# Side-chain replacements at the interface of a nanobody and a STAS domain-containing protein

The target was a STAS domain-containing protein from Pseudomonadota: MSFHTQVWVYPFDGEPLNVAGSRDRIVSFIDEHALSHDVLKHLTEACQSALPTSTLFYLDSWSIIALFTKLAQCLPNASFAVKGAGEEPRDIWSREYENGAVTFEAGPFQD

The starting binder was a nanobody (VHH): EVQLVESGGGLVQPGGSLTLSCAASGFTSSIDNDAWYRQAPGKKRELVAYIYSSGAAKYMDSVKGRFTISRDNAKNSVYLQMNSLRAEDTAVYYCAKEVFDVSGGTTSLVDYWGQGTLVTVSS

In silico complex, binder last:
Amino acid sequence: MSFHTQVWVYPFDGEPLNVAGSRDRIVSFIDEHALSHDVLKHLTEACQSALPTSTLFYLDSWSIIALFTKLAQCLPNASFAVKGAGEEPRDIWSREYENGAVTFEAGPFQD
Amino acid sequence: EVQLVESGGGLVQPGGSLTLSCAASGFTSSIDNDAWYRQAPGKKRELVAYIYSSGAAKYMDSVKGRFTISRDNAKNSVYLQMNSLRAEDTAVYYCAKEVFDVSGGTTSLVDYWGQGTLVTVSS
Repeated sequence: MSFHTQVWVYPFDGEPLNVAGSRDRIVSFIDEHALSHDVLKHLTEACQSALPTSTLFYLDSWSIIALFTKLAQCLPNASFAVKGAGEEPRDIWSREYENGAVTFEAGPFQD
Repeated sequence: EVQLVESGGGLVQPGGSLTLSCAASGFTSSIDNDAWYRQAPGKKRELVAYIYSSGAAKYMDSVKGRFTISRDNAKNSVYLQMNSLRAEDTAVYYCAKEVFDVSGGTTSLVDYWGQGTLVTVSS
């Protein structure tokens, strides 16, 4: 079963998030959670720009949130936000990260 | 539909202060992002300050330490406190809000803009 979630990434520091420098830890996380390795491609696309980006993930919102929380832990000097929207209207969410930790969280919302 | 109305612009002497306000009406939420932009005559519109859902703020370098963006969710309003104003701060200032739009078949993020308020810094 596949899920489609649109994801917006907002780098606060005007630089791309360094997924490549975190590759080994991200791949370990992907393997540990039995996620598709396409997820690394989606993450790379989402994070490749110094400007806000939008990328479609074939993954559910909670798994994407866990992935970005892991990325934040790998990048303790990065500050950024992530927003997502799944296929249901209330499947919208936002997370913000600073110093390797979540500093804001809202959603996904439930009926 | 979101509508944004700026106020608080005017003529001020160098070194002076102004507070801009941006009142939002319509469907908004606590996860919206808000920003102030400005555009001087003959120049491109530029981001001045950005405030994220958490209240975290980012500023362009030339205004850091002089300008402060803030938000009052209860009043559905965003503010820009401008101190130590300089001639180069003269511009039309616009507020912007990024909002989830769930009304179409696919949820997306949509930007709304106010009409602008003029700030003139002159002797």

The site lay mainly on the target's β-strands. The binder's CDR1 met target Lys83, Ile92, Ser94 and Phe104; CDR2 covered target Tyr10, Phe12, Glu96 and Phe104; and CDR3 lay over target Trp8, Tyr10, Lys83 to Ala85, and Ile92. Residues were numbered sequentially along each chain, without an antibody scheme.

All structures and changes in binding came from computation, not from measurement. Each variant was made from, and compared with, the baseline, meaning the best design up to that point.

## Contacts across the CDR loops

The variant p.Ile31Leu + p.Ser53Leu left predicted binding about unchanged and was not retained. In CDR1, leucine kept the backbone hydrogen bond to target Lys83 and the contact with Ile92, but exchanged target Ser94 and Phe104 for Trp93 and Phe109. In CDR2, Leu53 met target Glu96 and Phe104 as serine had.

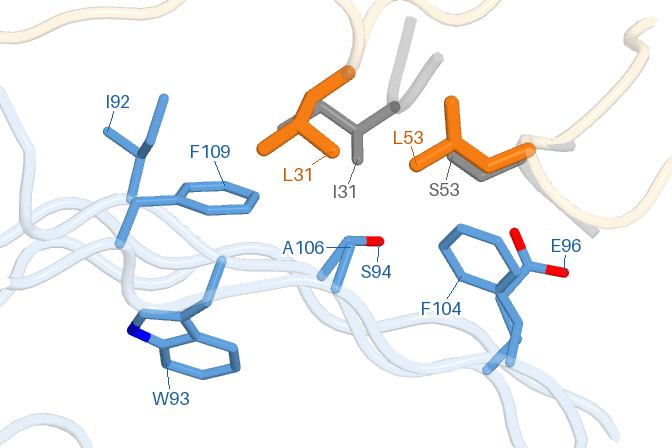
The replacements p.Ile31Leu + p.Ser53Leu, with old side chains in gray, new ones in orange, and target residues including Ile92, Trp93 and Phe104 in blue. Only one of the repeated predictions is pictured each time, with dashes for its possible hydrogen bonds; a bond that most other predictions lack is treated as absent in the text.

In CDR3, p.Val102Tyr was predicted to boost binding and became the baseline. Valine had only grazed target Pro89, whereas tyrosine rested against it, plausibly because aromatic rings pair well with proline. Elsewhere, binder Asn33 gained a hydrogen bond to target Lys83.

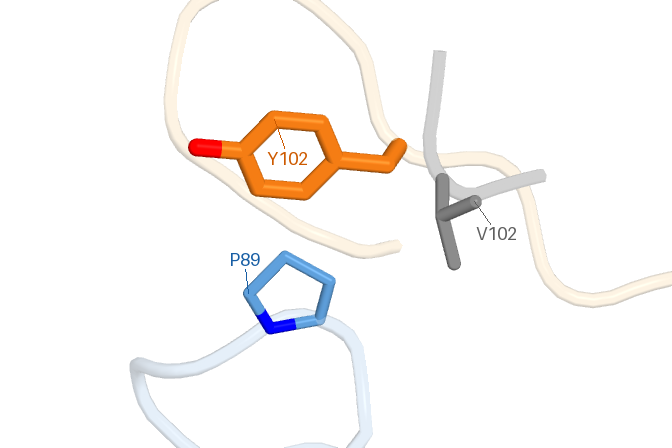
The replacement p.Val102Tyr beside target Pro89.

The combination p.Ser54Phe + p.Phe100Trp + p.Tyr102Val was far less likely to bind, by the model, and could not be placed reliably. It removed the CDR2 hydroxyl that bonded to target Glu96, enlarged the CDR3 ring lying among target Trp8, Lys83 and Ile92, and undid the preceding gain. Any of these could have contributed.

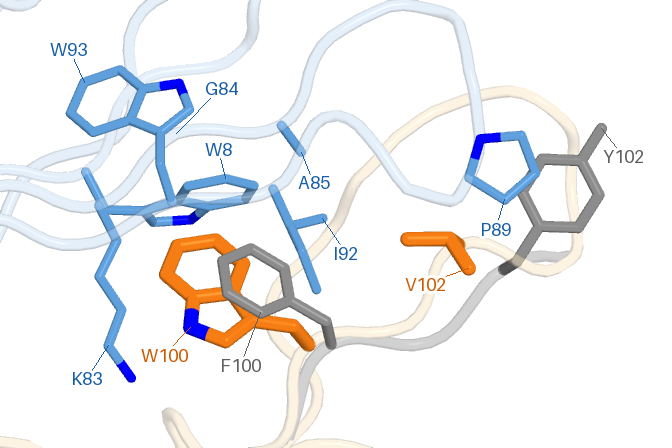
The replacements p.Phe100Trp + p.Tyr102Val, overlaid on the earlier pose, with target Trp8, Lys83, Pro89 and Ile92.

The variant p.Asp34Met + p.Tyr52Gln + p.Ala56Arg was expected to help and was carried forward. In CDR2, Ala56 had scarcely reached target Glu96, but arginine lay against target Phe12, hydrogen-bonded to Ser79 and formed a salt bridge with target Glu98. Gln52 kept tyrosine's contact with target Phe12 and added Ala81 and Glu96, while CDR1 position 34 made no lasting contact before or after. Binder Ile31 packed more widely, although it and Ser53 lost their backbone hydrogen bonds. Arginine offered the readiest explanation, but this variant did not isolate it.

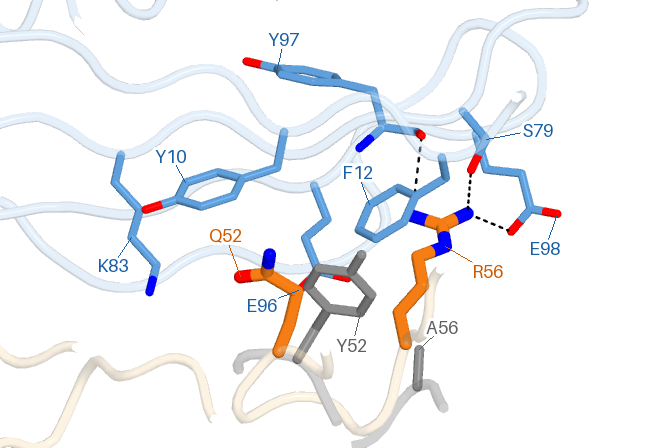
The replacements p.Tyr52Gln + p.Ala56Arg with target Phe12, Ser79, Glu96 and Glu98.

Within CDR1, p.Ser30Lys + p.Ile31Val + p.Asp32Arg was predicted to diminish binding sharply, and no dependable complex emerged. Ser30 had only brushed target Phe109, but Ile31 had packed broadly around target Ile92 and Trp93, and Asp32 had made a backbone hydrogen bond to target Lys83. A smaller hydrophobic group, or added positive charge near that lysine, may have been responsible.

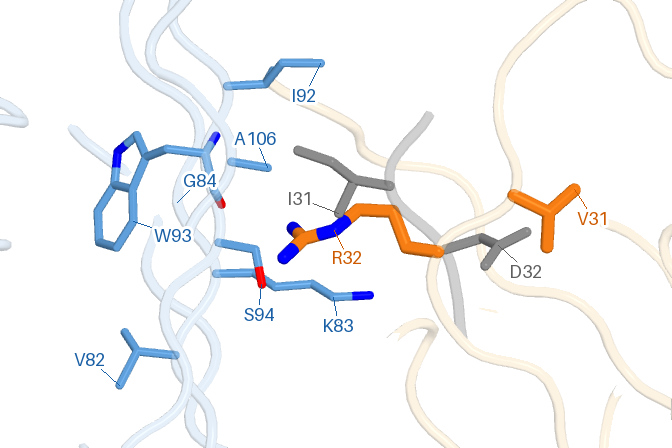
The replacements p.Ile31Val + p.Asp32Arg, overlaid on the earlier pose, with target Lys83, Ile92 and Trp93.

With p.Gln52Tyr + p.Ser53Pro in CDR2, the nanobody was more likely to bind, by the model, and this became the baseline. The restored tyrosine kept target Phe12 and Ala81 and traded Glu96 for Tyr10. Proline settled against target Phe104, which serine had hardly reached. Hydrogen bonds involving the backbone formed from binder Ile31, Ser54 and Tyr102 to target Lys83, Glu96 and Pro89, respectively, while that of binder Asp32 was lost. Aromatic packing and a stiffer loop may both have contributed.

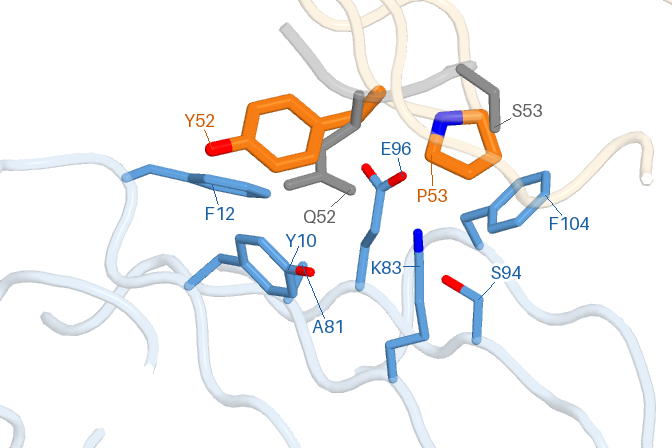
The replacements p.Gln52Tyr + p.Ser53Pro with target Tyr10, Phe12, Ala81 and Phe104.

## Hydrophobic surfaces of the target strands

The CDR1 replacement p.Ile31Thr was expected to hurt binding severely. Threonine stayed against target Trp93, Ser94 and Phe109 and reached Ala106, but lost Ile92 and the backbone hydrogen bond to Lys83. The binder shifted: its Asp32 gained a salt bridge with target Lys83, but its Lys97 approached that same positive charge, and its Asn33, Ser54 and Arg56 lost polar links. A small, polar side chain apparently could not hold the loop in place.

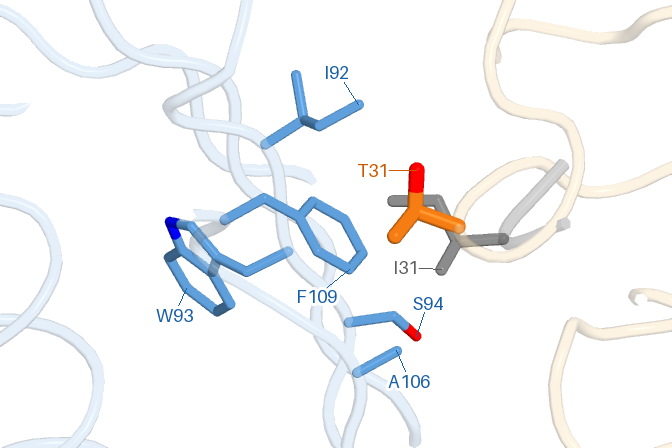
The replacement p.Ile31Thr with target Ile92, Trp93, Ser94, Ala106 and Phe109.

In CDR2, p.Tyr52Asp greatly diminished predicted binding and left the binder's placement uncertain. Tyrosine had covered target Tyr10, Phe12 and Ala81. A short carboxylate would cover little of this nonpolar patch and might be repelled by nearby target Glu96.

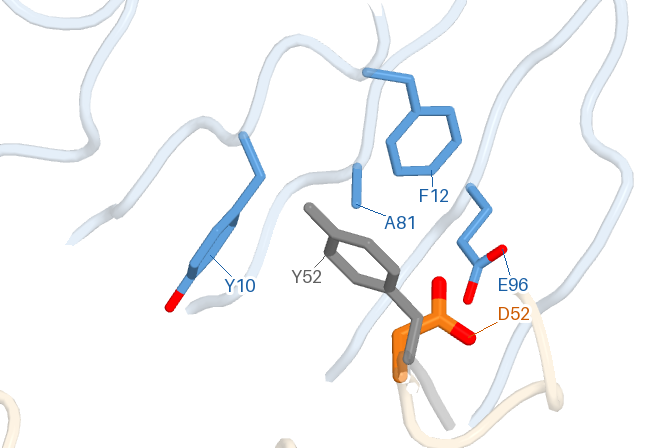
The replacement p.Tyr52Asp, overlaid on the earlier pose, with target Tyr10, Phe12, Ala81 and Glu96.

The CDR3 replacement p.Leu109Ile was predicted to boost binding and joined the baseline. Leucine had touched target Trp8 and Lys83, whereas isoleucine touched only Trp8. Binder Glu98 also lost its hydrogen bond to target Tyr10 and its salt bridge with target Lys83. These contacts did not explain the gain.

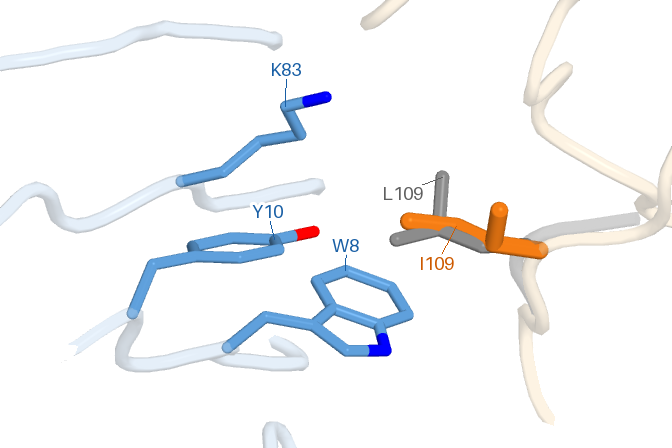
The replacement p.Leu109Ile with target Trp8, Tyr10 and Lys83.

The model judged p.Tyr52Ile + p.Arg56Ile + p.Ser108Trp much less likely to bind and gave it no trustworthy orientation. CDR2 gave up both the ring against target Tyr10 and Phe12 and the charge paired with target Glu98. In CDR3, a bulky indole replaced a serine that had merely skimmed target Trp8. The effects could not be separated.

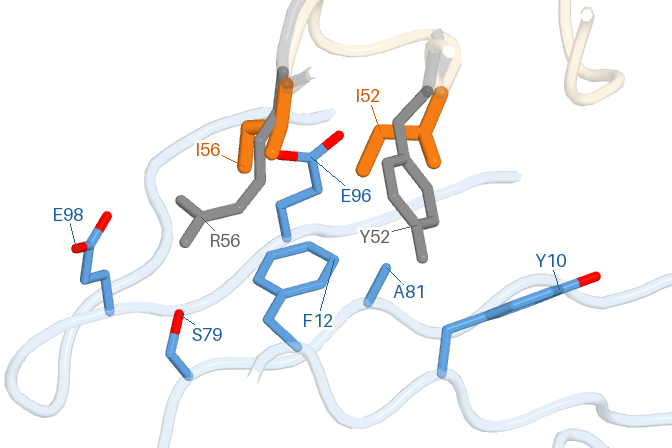
The replacements p.Tyr52Ile + p.Arg56Ile, overlaid on the earlier pose, with target Tyr10, Phe12 and Glu98.

For p.Ile31Leu + p.Tyr52Leu + p.Ser108Thr, one replacement in each CDR, predicted binding fell steeply. Leu31 exchanged target Ser94 for Ala106, and Thr108 stayed as marginal to target Trp8 as serine had been. Leu52 kept target Phe12 and gained Glu96 but lost Tyr10 and Ala81. New hydrogen bonds from binder Ser54, Arg56 and Glu98 did not compensate, suggesting that packing mattered more here.

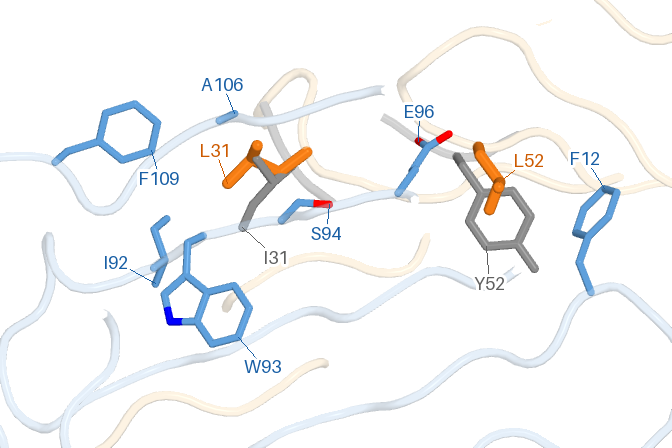
The replacements p.Ile31Leu + p.Tyr52Leu with target Phe12, Ile92, Ser94, Glu96 and Ala106.

The variant p.Tyr52Leu + p.Arg56Ser + p.Thr107Phe was expected to hurt greatly, and its bound arrangement was unresolved. CDR2 again lacked its ring against target Phe12 and its partner for target Glu98. In CDR3, phenylalanine may also have crowded a position where threonine had lightly touched target Gln6, Trp8 and Ala85.

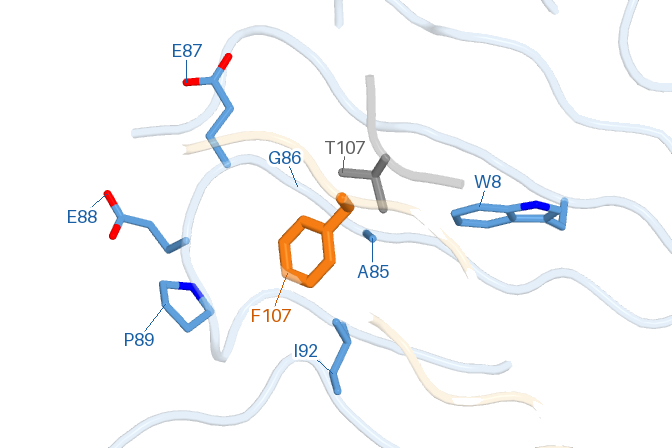
The replacement p.Thr107Phe with target Trp8, Ala85, Pro89 and Ile92.

Combining p.Ile31Leu + p.Tyr52Trp + p.Ser54Phe made binding far less likely, by the model, with no reliable structure to inspect. Besides reshaping the CDR1 side chain at target Ile92, it placed larger rings in CDR2 and removed the hydroxyl bonded to target Glu96. Crowding was plausible, but tryptophan was never tested alone.

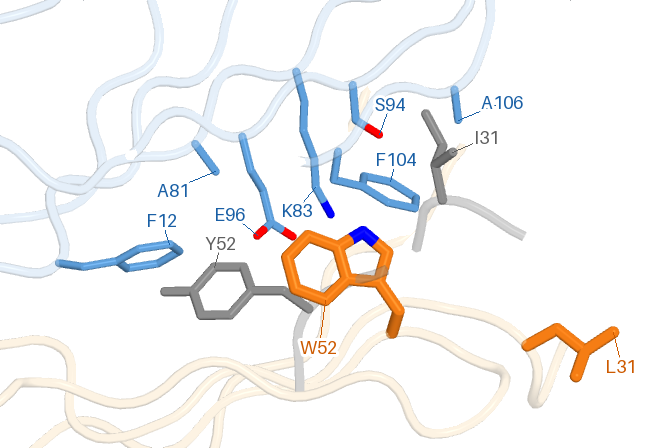
The replacements p.Ile31Leu + p.Tyr52Trp with target Phe12, Ala81, Lys83 and Glu96.

## Around target Glu98 and Lys83

On its own, p.Arg56Ser in CDR2 was predicted to diminish binding. Serine hydrogen-bonded to target Glu96 but lost the contact with Phe12 and the salt bridge with target Glu98. Binder Lys58 gained a hydrogen bond to the backbone of target Phe12, and binder Thr107 met target Ala85, without making up the difference. Arginine's reach and charge therefore appeared useful.

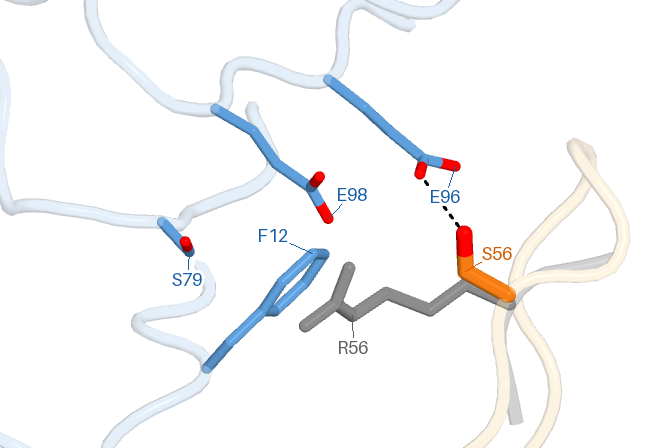
The replacement p.Arg56Ser with target Phe12, Ser79, Glu96 and Glu98.

The pair p.Asn33Glu + p.Arg56Phe was expected to hurt severely and yielded no credible complex. In CDR1, Asn33 had hydrogen-bonded to target Lys83. Glutamate might have paired with that lysine, but it also added charge beside binder Asp32. In CDR2, phenylalanine could not reproduce the salt bridge with target Glu98.

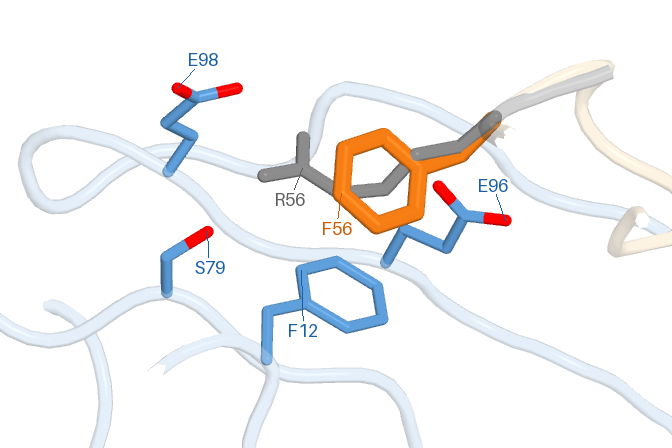
The replacement p.Arg56Phe, overlaid on the earlier pose, with target Phe12, Ser79, Glu96 and Glu98.

Tested alone, p.Ile31Leu left the nanobody less likely to bind, by the model. This CDR1 residue kept most of its partners but traded target Ser94 for Ala106, while binder Thr107 gained target Ala85. Isoleucine's branching probably fitted better, although the earlier neutral result alongside p.Ser53Leu suggested that the cost depended on context. The loss was smaller than with p.Ile31Leu + p.Tyr52Leu + p.Ser108Thr, implicating the other replacements in that variant.

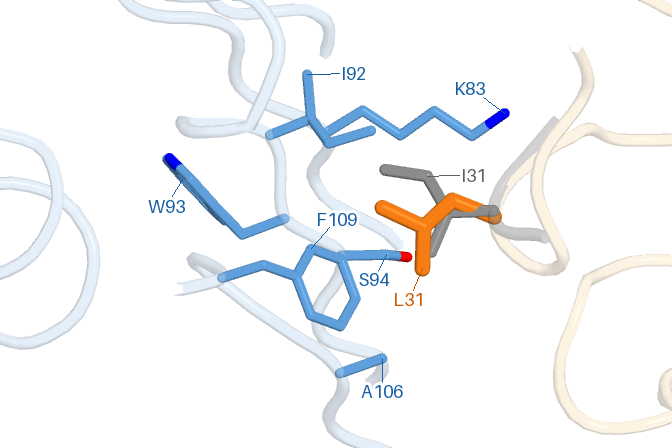
The replacement p.Ile31Leu with target Lys83, Ile92, Trp93, Ser94, Ala106 and Phe109.

In the binder's CDR3, p.Glu98Arg was predicted to diminish binding greatly, and no bound position could be assigned with confidence. The baseline glutamate only grazed target Tyr10, so lost contacts explained little. It had earlier paired with target Lys83, however, and arginine may have brought repulsion or excess bulk there.

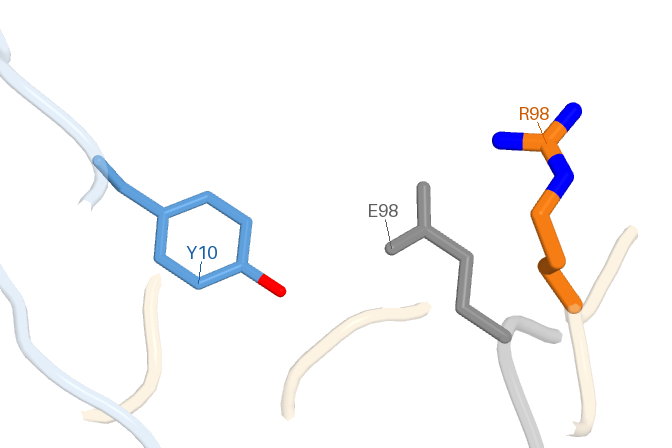
The replacement p.Glu98Arg, overlaid on the earlier pose, with target Tyr10.

The variant p.Tyr52Met + p.Phe100Tyr + p.Thr107Tyr was far less likely to bind, by the model, and its geometry remained uncertain. Methionine removed the CDR2 ring from target Tyr10 and Phe12. In CDR3, a hydroxyl was added to the ring seated among target Trp8, Lys83, Ala85 and Ile92, and the peripheral Thr107 became much larger. No single cause could be assigned.

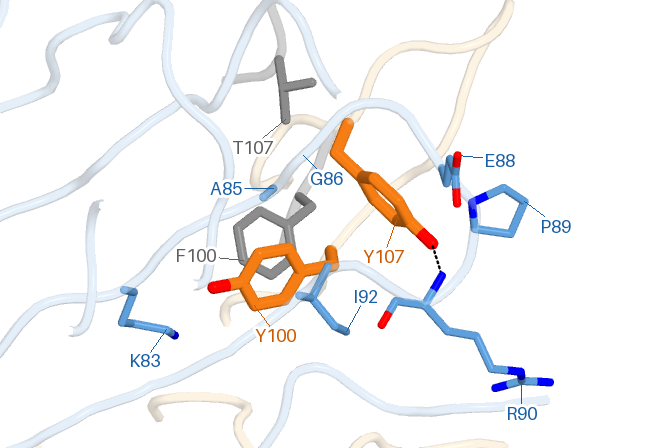
The replacements p.Phe100Tyr + p.Thr107Tyr with target Lys83, Ala85, Pro89 and Ile92.

## The interface as a whole

The best design carried p.Asp34Met + p.Ser53Pro + p.Ala56Arg + p.Val102Tyr + p.Leu109Ile. It was predicted to bind far better than the start, and its interface was modelled with confidence.

Its sequence was: EVQLVESGGGLVQPGGSLTLSCAASGFTSSIDNMAWYRQAPGKKRELVAYIYPSGRAKYMDSVKGRFTISRDNAKNSVYLQMNSLRAEDTAVYYCAKEVFDYSGGTTSIVDYWGQGTLVTVSS

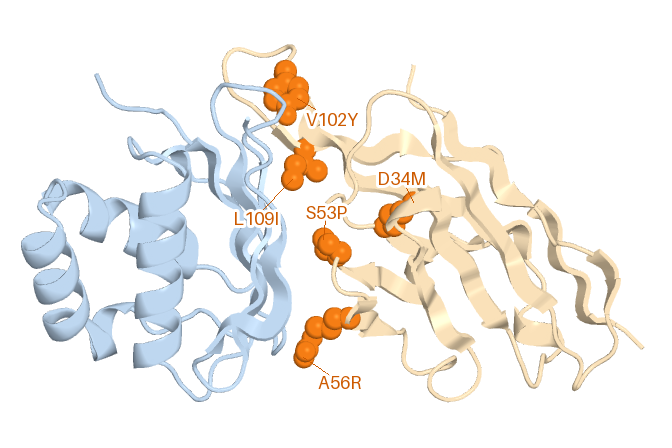
The final complex, with the target in pale blue, the binder in pale orange and side chains that differ from the start as orange spheres.

In CDR1, the predictions favored isoleucine at position 31, against target Ile92, Trp93, Ser94 and Phe109, with binder Asn33 hydrogen-bonding to target Lys83. In CDR2, they favored tyrosine at 52 over target Tyr10, Phe12 and Ala81, although glutamine was accommodated in one improved variant, and a long, positive side chain at 56 reaching target Glu98. Binder Pro53 and Ser54 covered target Phe104, with the serine also bonding to target Glu96. In CDR3, the predictions favored hydrophobic Phe100 and Ile109 against target Trp8, and tyrosine at 102, although its contact with target Pro89 was not prominent in the final model. Support for Asn33, Met34, Pro53, Ser54 and Phe100 in the binder came only from combined replacements.

The predictions argued against a small polar residue at binder position 31, an acid at 52, loss of arginine at 56 and a positive charge at 98. Less directly, they disfavored larger rings at 54, 100, 107 and 108. Overall, they favored closely fitted nonpolar side chains bordered by complementary charges, and extra hydrogen bonds did not make up for losing that fit.